Fitting an antibody to the helix and strand of a DUF4333 protein

The surface covered by this antibody consisted of a short helix, a neighbouring strand and the loops beside them. It belonged to a DUF4333 domain-containing protein from Mycobacteriaceae, and the sequence used may be just one domain of that protein.

Target: MVSGGLSVASLALHAGIAQAQAPTVIPEAAAQTIVDVVSESTGFVPTDVECPSGVDAVVGQQFECAVTGPEGPYTAYMQISKVDGTYVEYQITTRRD

Starting antibody Fv: VH: QVQLVQSGAEVKKPGASVKVSCKASGYTFTDYNINWVRQATGQGLEWMGGMIVSSGITGYAQKFQGRVTMTTNTAISTAYMELSSLRSEDTAVYYCVRGEPLEYLNTNSKIDFPWGQGTLVTVSS VL: QSVLTQPPSASGTPGQRVTISCSGSSSNIGGGTVSWYQQLPGTAPKLLIYSNSKRASGVPDRFSGSKSGTSASLAIGGLQSEDEADYYCAAFDYSGDNNRVFGGGTRLTVL

The predicted pose of the binder on its target:
């Protein structure tokens, strides 16, 4: 189980006037989740992880992050598996570029 | 059956070196990482470092940098850990442990980190 | 001493629920994930829990893990005599050296 953070792009609670946007994944939090999962599973800490901004935090949402590992570039394929408040879980798979 | 079988116990004098072997079977050796962990008598676990077998890339814990070397012989599916300049506090059981590869990590699968049976290294005068 | 702090001992009786704590910092448990290992007497350690709460292969569901802030907990429900073992928490520490660190271990006695 790994987690990332959420952000809220707009003010909530103005019914019918201002629409609250769905929370988006915080790119740095998703990146840290990848760092933790890779480090725990492989014994090696990635040197850089970059994730996209603007990803809606909804179960089933997919996105890709760029990972720099000891052997060079990899892609982490992310799928959101759980959202509970600011807590997000992912399924993660990786491939060498 | 995945197995990691380590070399037998060793007795060394201070200042010597020891090289522990870890022979892998039941899987494709070059598809995984090998990490090394030790446990002094009556003490907890201590991570020493690891290797990406396919590329030979190593990472060592700072405490052991300069004294530890991790290598492999892929033709016989065997990893090695060599620790030099031994002193009495290096007396411990040394374990090899298989780690997941970065290239094909998949968190949908349950993870298992197979451990070797351990190798006792005793350092005494 | 150990970067991660565990009580040196714990005890329980068969059928009870026991918890073992693991205290760290923002540079390890607080910023990352926790794993737990069981070491039965005379054997190599075995992974019980990874990624805070996921059970490794073959681990019964009476073992569970959790994390809150900079602390983690291993819970063992329905305690059995074969659970008598040493238990270690582990995490990566991201301050400086990026090393995997272990707790000092908790000796669990089943009374």
């Amino acid at each position: 189980m790994v987690s990332g953070g959420l952000s809220v792009a707009s003010l909530a609670l103005h019914a019918g006037i201002a629409q609250a946007q769905a929370p988006t994944v915080i790119p740095e939090a998703a990146a840290q989740t990848i760092v933790d999962v890779v480090s725990e599973s492989t014994g090696f800490v990635p040197t850089d992880v970059e994730c996209p901004s603007g990803v809606d935090a909804v179960v089933g949402q997919q996105f890709e992050c760029a990972v720099t590992g000891p052997e060079g570039p990899y892609t982490a394929y992310m799928q959101i598996s759980k959202v509970d408040g600011t807590y997000v879980e992912y399924q993660i798979t990786t491939r060498r570029d | 059956q995945v197995q990691l079988v380590q070399s037998g116990a060793e007795v060394k004098k201070p200042g010597a070196s020891v090289k522990v072997s870890c022979k892998a079977s039941g899987y494709t050796f070059t598809d995984y990482n090998i990490n090394w962990v030790r446990q002094a008598t009556g003490q907890g676990l201590e991570w020493m470092g690891g290797m990406i077998v396919s590329s030979g890339i190593t990472g060592y814990a700072q405490k052991f940098q300069g004294r530890v070397t991790m290598t492999t012989n892929t033709a016989i599916s065997t990893a090695y850990m060599e620790l030099s300049s031994l002193r009495s506090e290096d007396t411990a059981v040394y374990y090899c442990v298989r780690g997941e590869p970065l290239e094909y990590l998949n968190t949908n699968s349950k993870i298992d980190f197979p451990w070797g049976q351990g190798t006792l290294v005793t350092v005494s005068s | 001493q150990s970067v991660l702090t565990q009580p040196p001992s714990a005890s329980g009786t068969p059928g009870q629920r026991v918890t073992i704590s693991c205290s760290g910092s923002s540079s390890n448990i607080g910023g990352g994930t926790v794993s737990w290992y069981q070491q039965l007497p005379g054997t190599a350690p075995k992974l019980l829990i990874y990624s805070n709460s996921k059970r490794a292969s073959g681990v019964p569901d009476r073992f569970s893990g959790s994390k809150s802030g900079t602390s983690a907990s291993l819970a063992i429900g329905g305690l059995q005599s074969e659970d008598e073992a040493d238990y270690y928490c582990a995490a990566f520490d991201y301050s400086g050296d990026n090393n995997r660190v272990f707790g000092g271990g908790t000796r669990l006695t089943v009374l």

Antibody residues carry H: for the heavy chain or L: for the light chain, and unprefixed residues belong to the target. Numbering is sequential along each chain. All structures here were computed, and every effect on binding came from a calculated interface score rather than a measurement.

In the starting model, CDR-H3 ran along the target strand from Gln91 to Arg96 and also met Val38 and Ser41 on the helix. CDR-H2 covered Phe44, Pro70 and Glu71, while the light chain faced the acidic Asp36 and Glu40. This design began as the current lead, on which each round of replacements was built until something surpassed it.

Round 1 tried H:p.Glu103Tyr, at a CDR-H3 glutamate that rested against Arg96. The replacement was predicted to weaken binding greatly and was dropped. No reliable pose emerged, but one plausible cost was the loss of a negative charge beside the positive arginine.

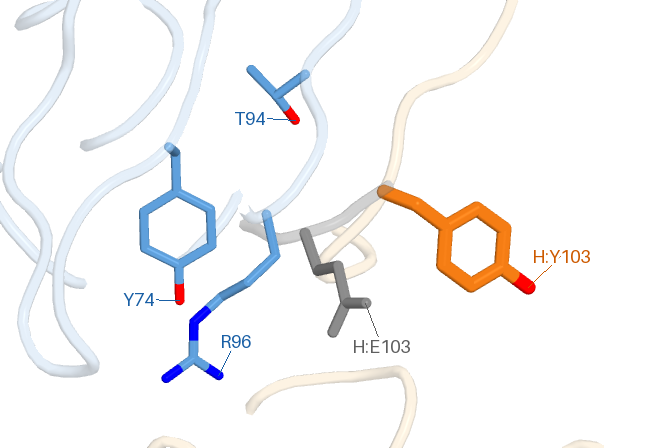
H:p.Glu103Tyr laid onto the earlier pose near Tyr74, Thr94 and Arg96, with the old side chain gray, the new one orange and target residues blue. Throughout, dashed lines are the polar contacts of just the one model drawn; the text counts only contacts that most of the models share.

Round 2 changed the same neighbour of Arg96 with H:p.Glu103Ile. It too was far inferior by the score, and its placement was uncertain. Neither an aromatic ring nor a branched hydrocarbon had stood in for glutamate, suggesting that bulk alone was not enough.

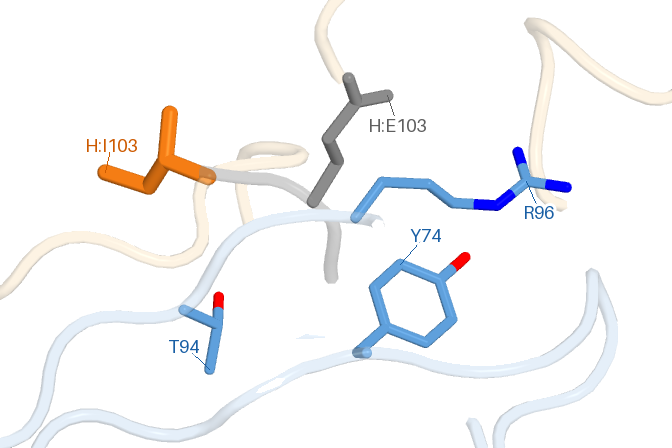
H:p.Glu103Ile laid onto the earlier pose near Tyr74, Thr94 and Arg96.

In round 3, H:p.Thr107Val altered a threonine that hydrogen-bonded to the Ile92 backbone through both its own backbone and its side chain. Predicted binding weakened, and the model gave no dependable pose. Valine has nearly the shape of threonine but lacks the hydroxyl, so losing that group's bond was the likely cause.

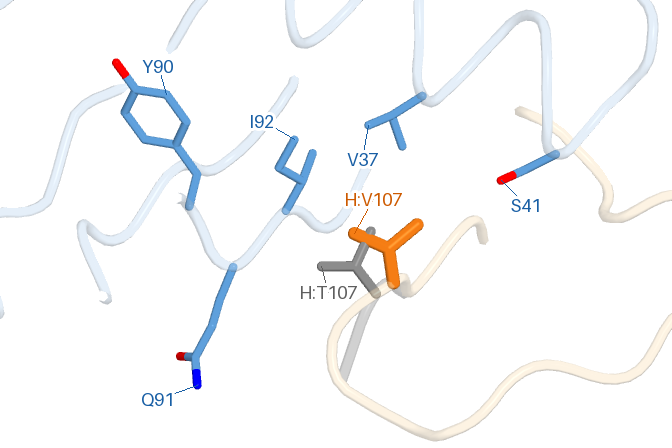
H:p.Thr107Val with Val37, Ser41, Tyr90, Gln91 and Ile92.

Round 4 moved to CDR-L1 with L:p.Ser35Asp, where the serine only grazed Glu40. The variant was far inferior to the current lead by the score. Its contacts could not be established, though a carboxylate so near Glu40 would probably be repelled.

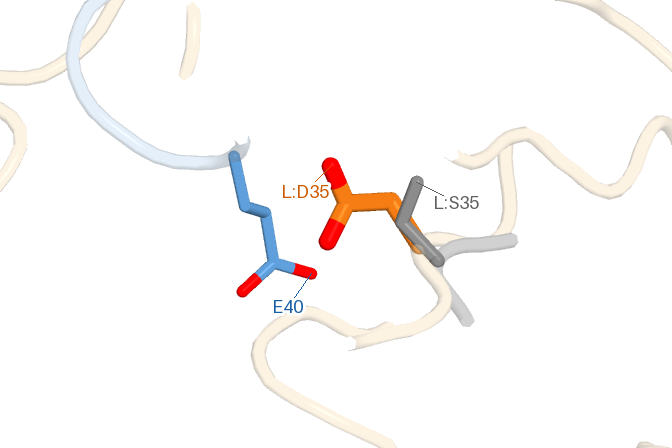
L:p.Ser35Asp laid onto the earlier pose beside Glu40.

Round 5 combined L:p.Gly31His + L:p.Gly32His. Both glycines brushed Asp36, and the first also brushed Gln32. Predicted binding was essentially unchanged, and the pair was not kept. L:His32 lay against Gln32 and hydrogen-bonded to Asp36, while L:His31 stayed marginal. However, L:Phe92 lost Val45, L:Arg100 lost its bond to the Glu40 backbone, and H:Glu103 came near the like-charged Glu71. Gains and losses may have cancelled.

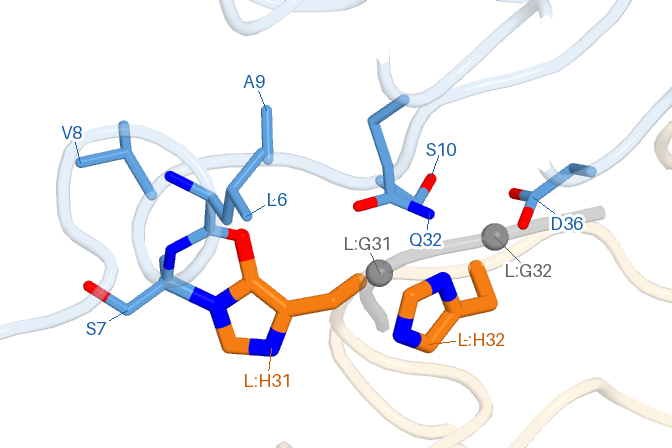
L:p.Gly31His + L:p.Gly32His near Gln32, Asp36 and Leu6 to Ser10, with the old binder laid onto the new pose.

Round 6 tested H:p.Leu105Ser. This leucine nestled against Val38, Ser41 and Thr94, with its backbone hydrogen-bonded to Thr94. The change was predicted to weaken binding sharply and left no trustworthy pose. Serine was probably too small and polar to fill the space between helix and strand.

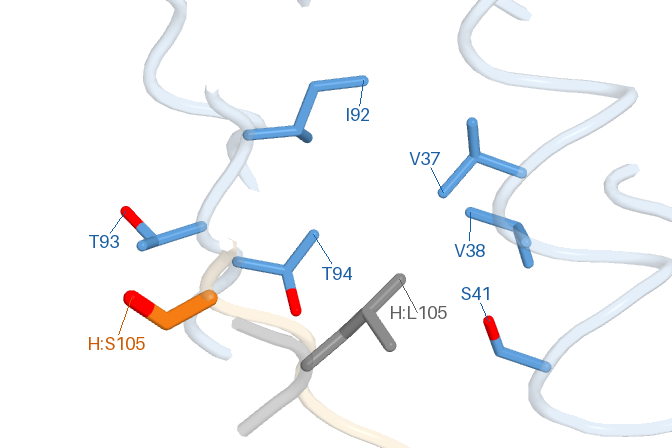
H:p.Leu105Ser laid onto the earlier pose among Val37, Val38, Ser41 and Thr94.

Round 7 paired H:p.Glu100Lys + H:p.Asn106Asp. The glutamate touched Ser41 and bonded to it backbone to backbone, and the asparagine leaned on Thr93. The pair was inferior by the score. Both new residues kept those contacts, while H:Tyr104 lost Arg95 and L:Arg100 gained a bond to the Ser39 backbone. These shifts did not clearly explain the decline, and neither charge change could be singled out.

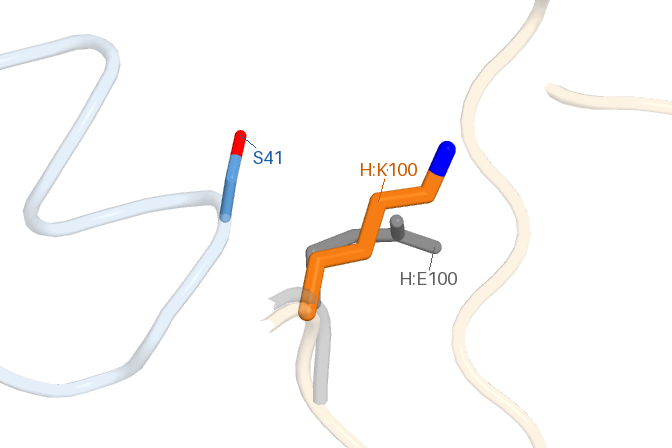
H:p.Glu100Lys beside Ser41.

In round 8, H:p.Phe113Tyr + L:p.Arg100His changed a ring that sat against Ser41 and an arginine that hydrogen-bonded to the Glu40 backbone. Binding was predicted to be much weaker, with no settled pose. The added hydroxyl might have crowded the helix, or histidine might have lacked arginine's reach.

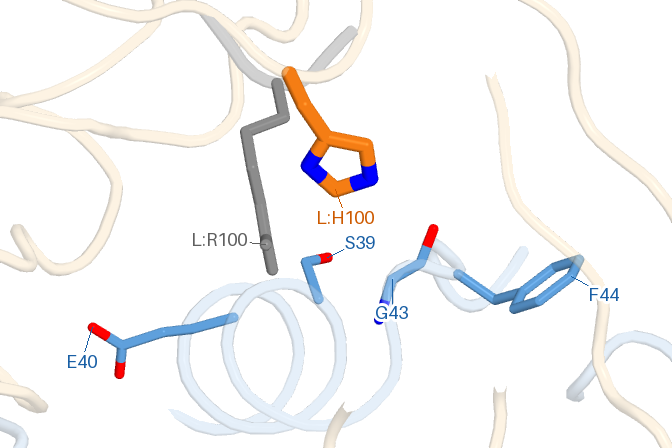
L:p.Arg100His laid onto the earlier pose near Ser39, Glu40, Gly43 and Phe44.

Round 9 introduced H:p.Asn106Lys + L:p.Lys54Tyr. The asparagine contacted Thr93, whereas the CDR-L2 lysine had no consistent partner on the target. By the score, this design was far inferior. With two replacements and no reliable structure, the cause remained open.

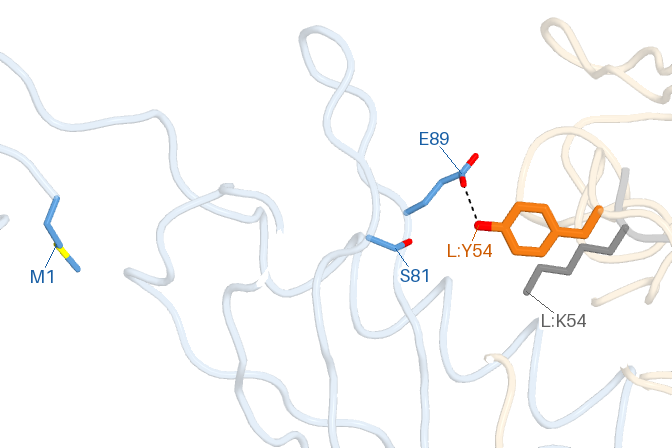
L:p.Lys54Tyr with Met1, Ser81 and Glu89.

Round 10, H:p.Tyr104Phe, removed the hydroxyl from a ring lying against Arg95. It scored about level with the current lead, so tyrosine stayed. Phenylalanine kept the Arg95 contact, and L:Arg100 picked up a bond to the Ser39 backbone. The hydroxyl apparently contributed little.

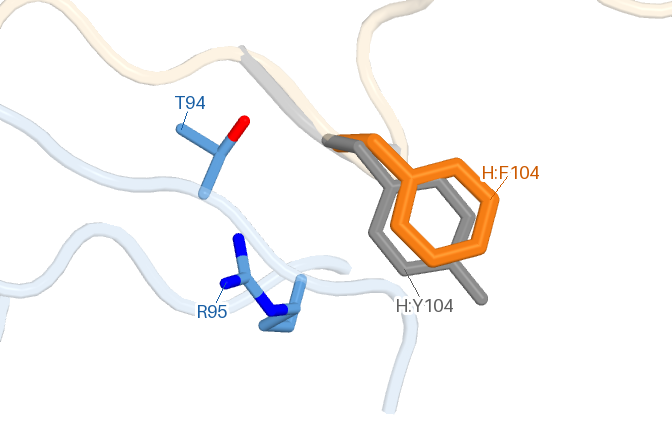
H:p.Tyr104Phe beside Thr94 and Arg95.

Round 11 joined H:p.Leu105Gln + L:p.Gly32Ala, changing the leucine set among Val38, Ser41 and Thr94 and a glycine at the fringe of Asp36. Predicted binding fell steeply, and the antibody could not be placed with confidence. Alanine's share was unknown, but together with the earlier serine result, this suggested that H:105 needed a nonpolar side chain.

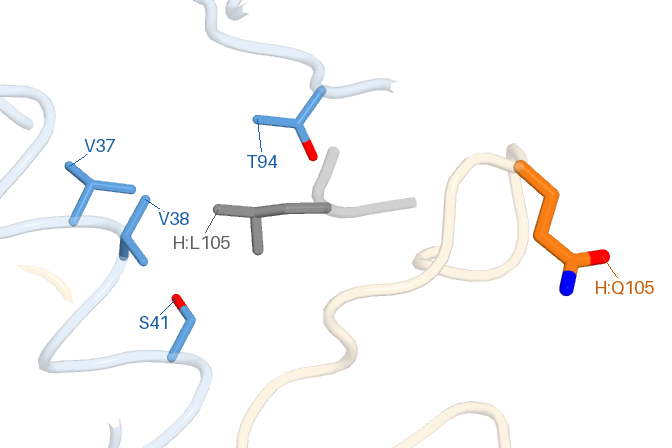
H:p.Leu105Gln laid onto the earlier pose among Val37, Val38, Ser41 and Thr94.

Round 12 tried L:p.Phe92Trp in CDR-L3, where phenylalanine covered Ser39, Glu40, Gly43 and Val45 at the end of the helix. The replacement was predicted to strengthen binding greatly, and the variant became the current lead. Tryptophan still lay against Ser39, Gly43 and Val45 and added a hydrogen bond to the Ser39 backbone, although the ring's Glu40 contact and the bond from L:Arg100 to the Glu40 backbone disappeared. Carbonyls at the end of a helix often lack partners, and tryptophan has a ring NH to offer them. Supplying that donor while keeping an aromatic face probably explained the gain.

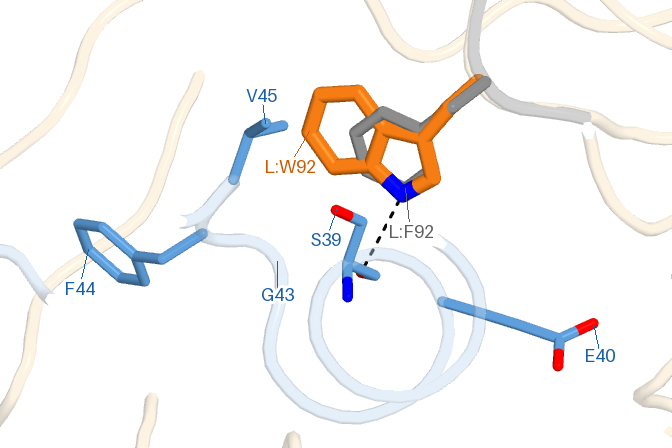
L:p.Phe92Trp with Ser39, Glu40, Gly43, Phe44 and Val45.

With L:Trp92 in place, round 13 added H:p.Glu103Lys + L:p.Gly30Ala. The glutamate rested on Arg96, and the glycine made no lasting target contact. The result was far inferior by the score. The pose shifted, leaving lysine only skimming Thr94, Arg95 and Arg96. Glu40 gained a hydrogen bond from L:Ser35 and a salt bridge from L:Arg100, but H:Asn35 lost its bond to the Thr42 backbone, and packing was lost between H:Ser55 and Glu71 and between H:Asn106 and Thr93. Repulsion from the arginines would fit the earlier signs that H:103 favored an acid, although lysine was not tested alone.

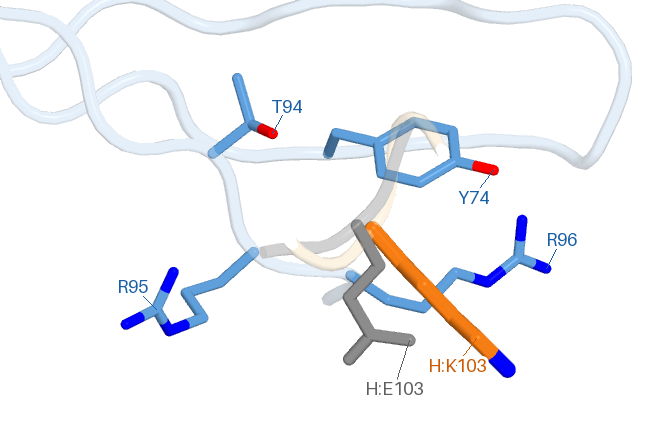
H:p.Glu103Lys with Tyr74, Thr94, Arg95 and Arg96.

Round 14, H:p.Asn106Gly, removed the side chain that leaned on Thr93. This was predicted to weaken binding substantially. Glycine made only glancing contact with Ile92, and new contacts from H:Asn33 to Phe44 and from H:Glu103 to the Arg96 backbone did not compensate. Besides giving up Thr93, glycine may have made the loop too flexible where it followed the strand.

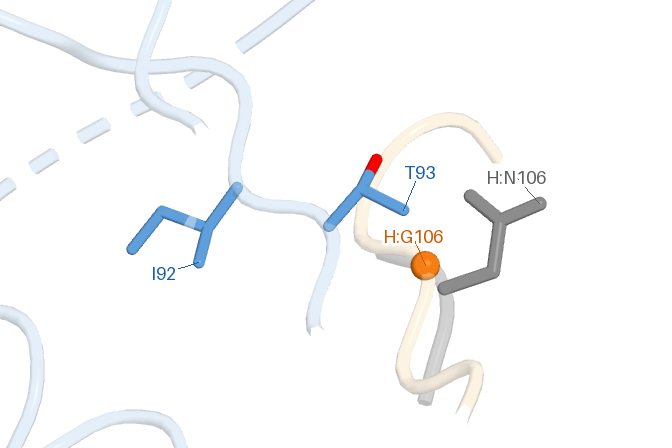
H:p.Asn106Gly beside Ile92 and Thr93.

Round 15 tested H:p.Leu102Ser + L:p.Asn52Trp. In the current lead, the leucine sat among Thr42, Phe44, Pro70 and Tyr74 with its backbone bonded to Thr94, while the asparagine had no regular target contact. The pair was far inferior by the score and yielded no credible pose. Emptying a largely hydrophobic pocket was a likely cost, though the bulky tryptophan could also have interfered.

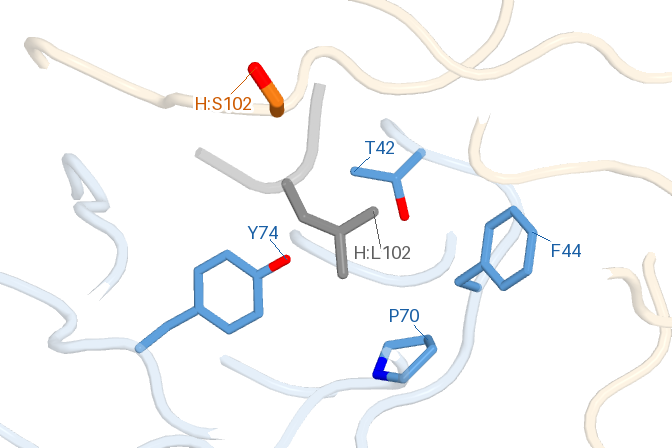
H:p.Leu102Ser laid onto the earlier pose among Thr42, Phe44, Pro70 and Tyr74.

Round 16 combined H:p.Gly99Tyr + H:p.Asn106Asp, at a glycine that scarcely reached Ser41 and the asparagine on Thr93. The design was superior by the score, and both replacements entered the current lead. Tyrosine spread across Ser41, Thr42 and Gly43, and aspartate held on to Thr93. H:Thr107 gained packing against Ile92 and L:Thr33 a hydrogen bond to Glu40, while H:Asn35 lost its bond to the Thr42 backbone and H:Asn108 its packing against Gln91. The ring plausibly filled unused space over the helix end, but neither replacement was tested alone, so the credit belonged to the pair.

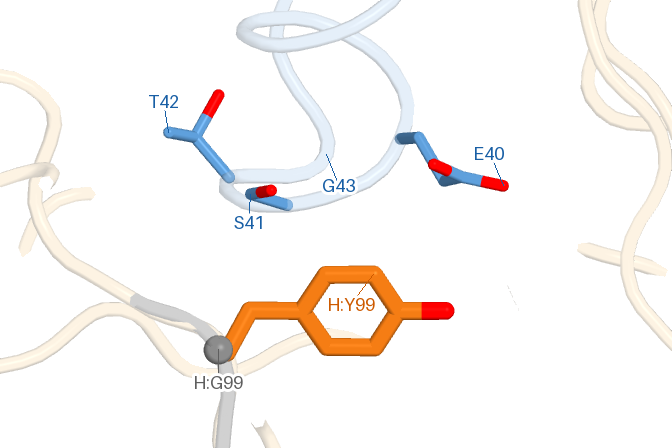
H:p.Gly99Tyr with Glu40, Ser41, Thr42 and Gly43.

Round 17 trimmed two side chains with H:p.Ile52Val + L:p.Thr33Ser. The isoleucine covered Phe44, Pro70 and Glu71, and the threonine touched Asp36 and bonded to Glu40. Predicted binding hardly moved, so the current lead stood. Valine kept the same partners, and serine hydrogen-bonded to Asp36 instead. Elsewhere, H:Asn33 settled against Phe44 and H:Leu102 against Thr94, while H:Glu103 lost contact with Arg95. Both replacements preserved the original chemistry, which may be why they were tolerated.

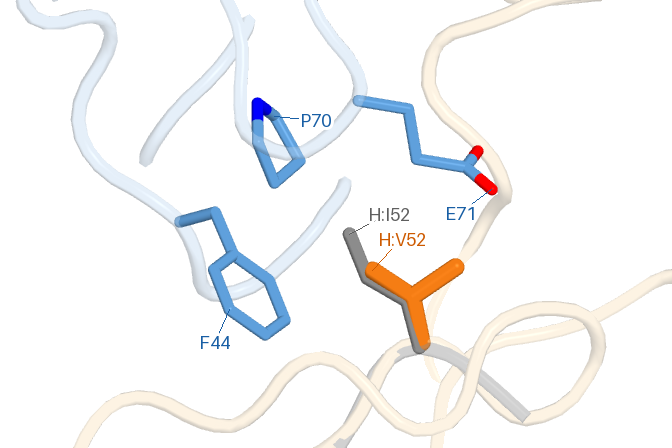
H:p.Ile52Val with Phe44, Pro70 and Glu71.

Round 18 made H:p.Tyr99Gly + H:p.Leu102Asn. The tyrosine lay over Ser41, Thr42 and Gly43, and the leucine now met Val38, Thr42, Pro70 and Tyr74 while its backbone bonded to Thr94. The pair was predicted to weaken binding severely, with no dependable pose, and was discarded. Earlier leads had docked with glycine at H:99, so suspicion fell more on placing polar asparagine in the leucine's pocket, though both changes may have contributed.

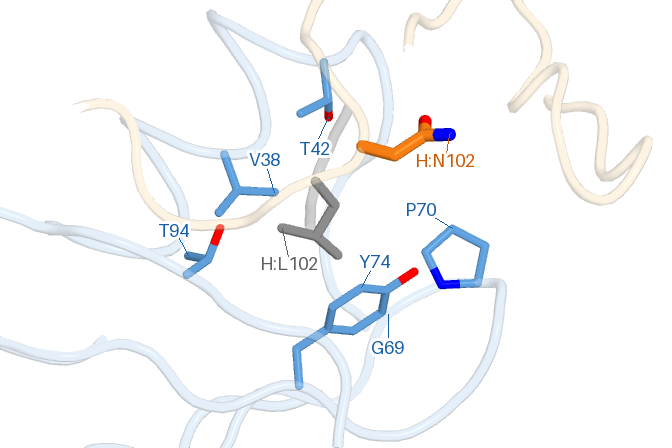
H:p.Leu102Asn laid onto the earlier pose among Val38, Thr42, Pro70, Tyr74 and Thr94.

The best design overall came from round 16 and carried H:p.Gly99Tyr + H:p.Asn106Asp + L:p.Phe92Trp. It was far superior to the start by the score, and its interface was modelled with confidence.

Final antibody Fv: VH: QVQLVQSGAEVKKPGASVKVSCKASGYTFTDYNINWVRQATGQGLEWMGGMIVSSGITGYAQKFQGRVTMTTNTAISTAYMELSSLRSEDTAVYYCVRYEPLEYLDTNSKIDFPWGQGTLVTVSS VL: QSVLTQPPSASGTPGQRVTISCSGSSSNIGGGTVSWYQQLPGTAPKLLIYSNSKRASGVPDRFSGSKSGTSASLAIGGLQSEDEADYYCAAWDYSGDNNRVFGGGTRLTVL

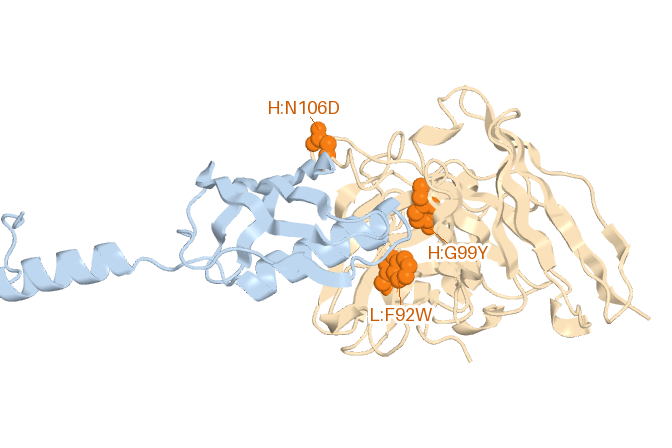
The final complex, with the target pale blue, the binder pale orange and the side chains that differ from the start as orange spheres.

Taken together, the predictions favored a CDR-H3 that paired its backbone with Ile92 and Thr94 and set hydrophobic side chains, H:Leu102 and H:Leu105, around Val38. Along the strand, they favored glutamate at H:103 near Arg95 and Arg96, asparagine or aspartate at H:106 against Thr93, and the threonine hydroxyl at H:107. At the helix end they favored large aromatics: most clearly L:Trp92, with its bond to the Ser39 backbone, and also H:Tyr99 in the company of H:Asp106. Conservative changes were tolerated at H:104, at the hydrophobic H:52 over Phe44 and Pro70, and at the hydroxyl-bearing L:33 facing Asp36 and Glu40.

The predictions argued against polar residues at the two leucine positions, losing the acid at H:103, glycine at H:106, valine at H:107 and an added acid beside Glu40. The designs they preferred preserved the grip on the strand and covered the end of the helix with rings suited to its shape and exposed backbone.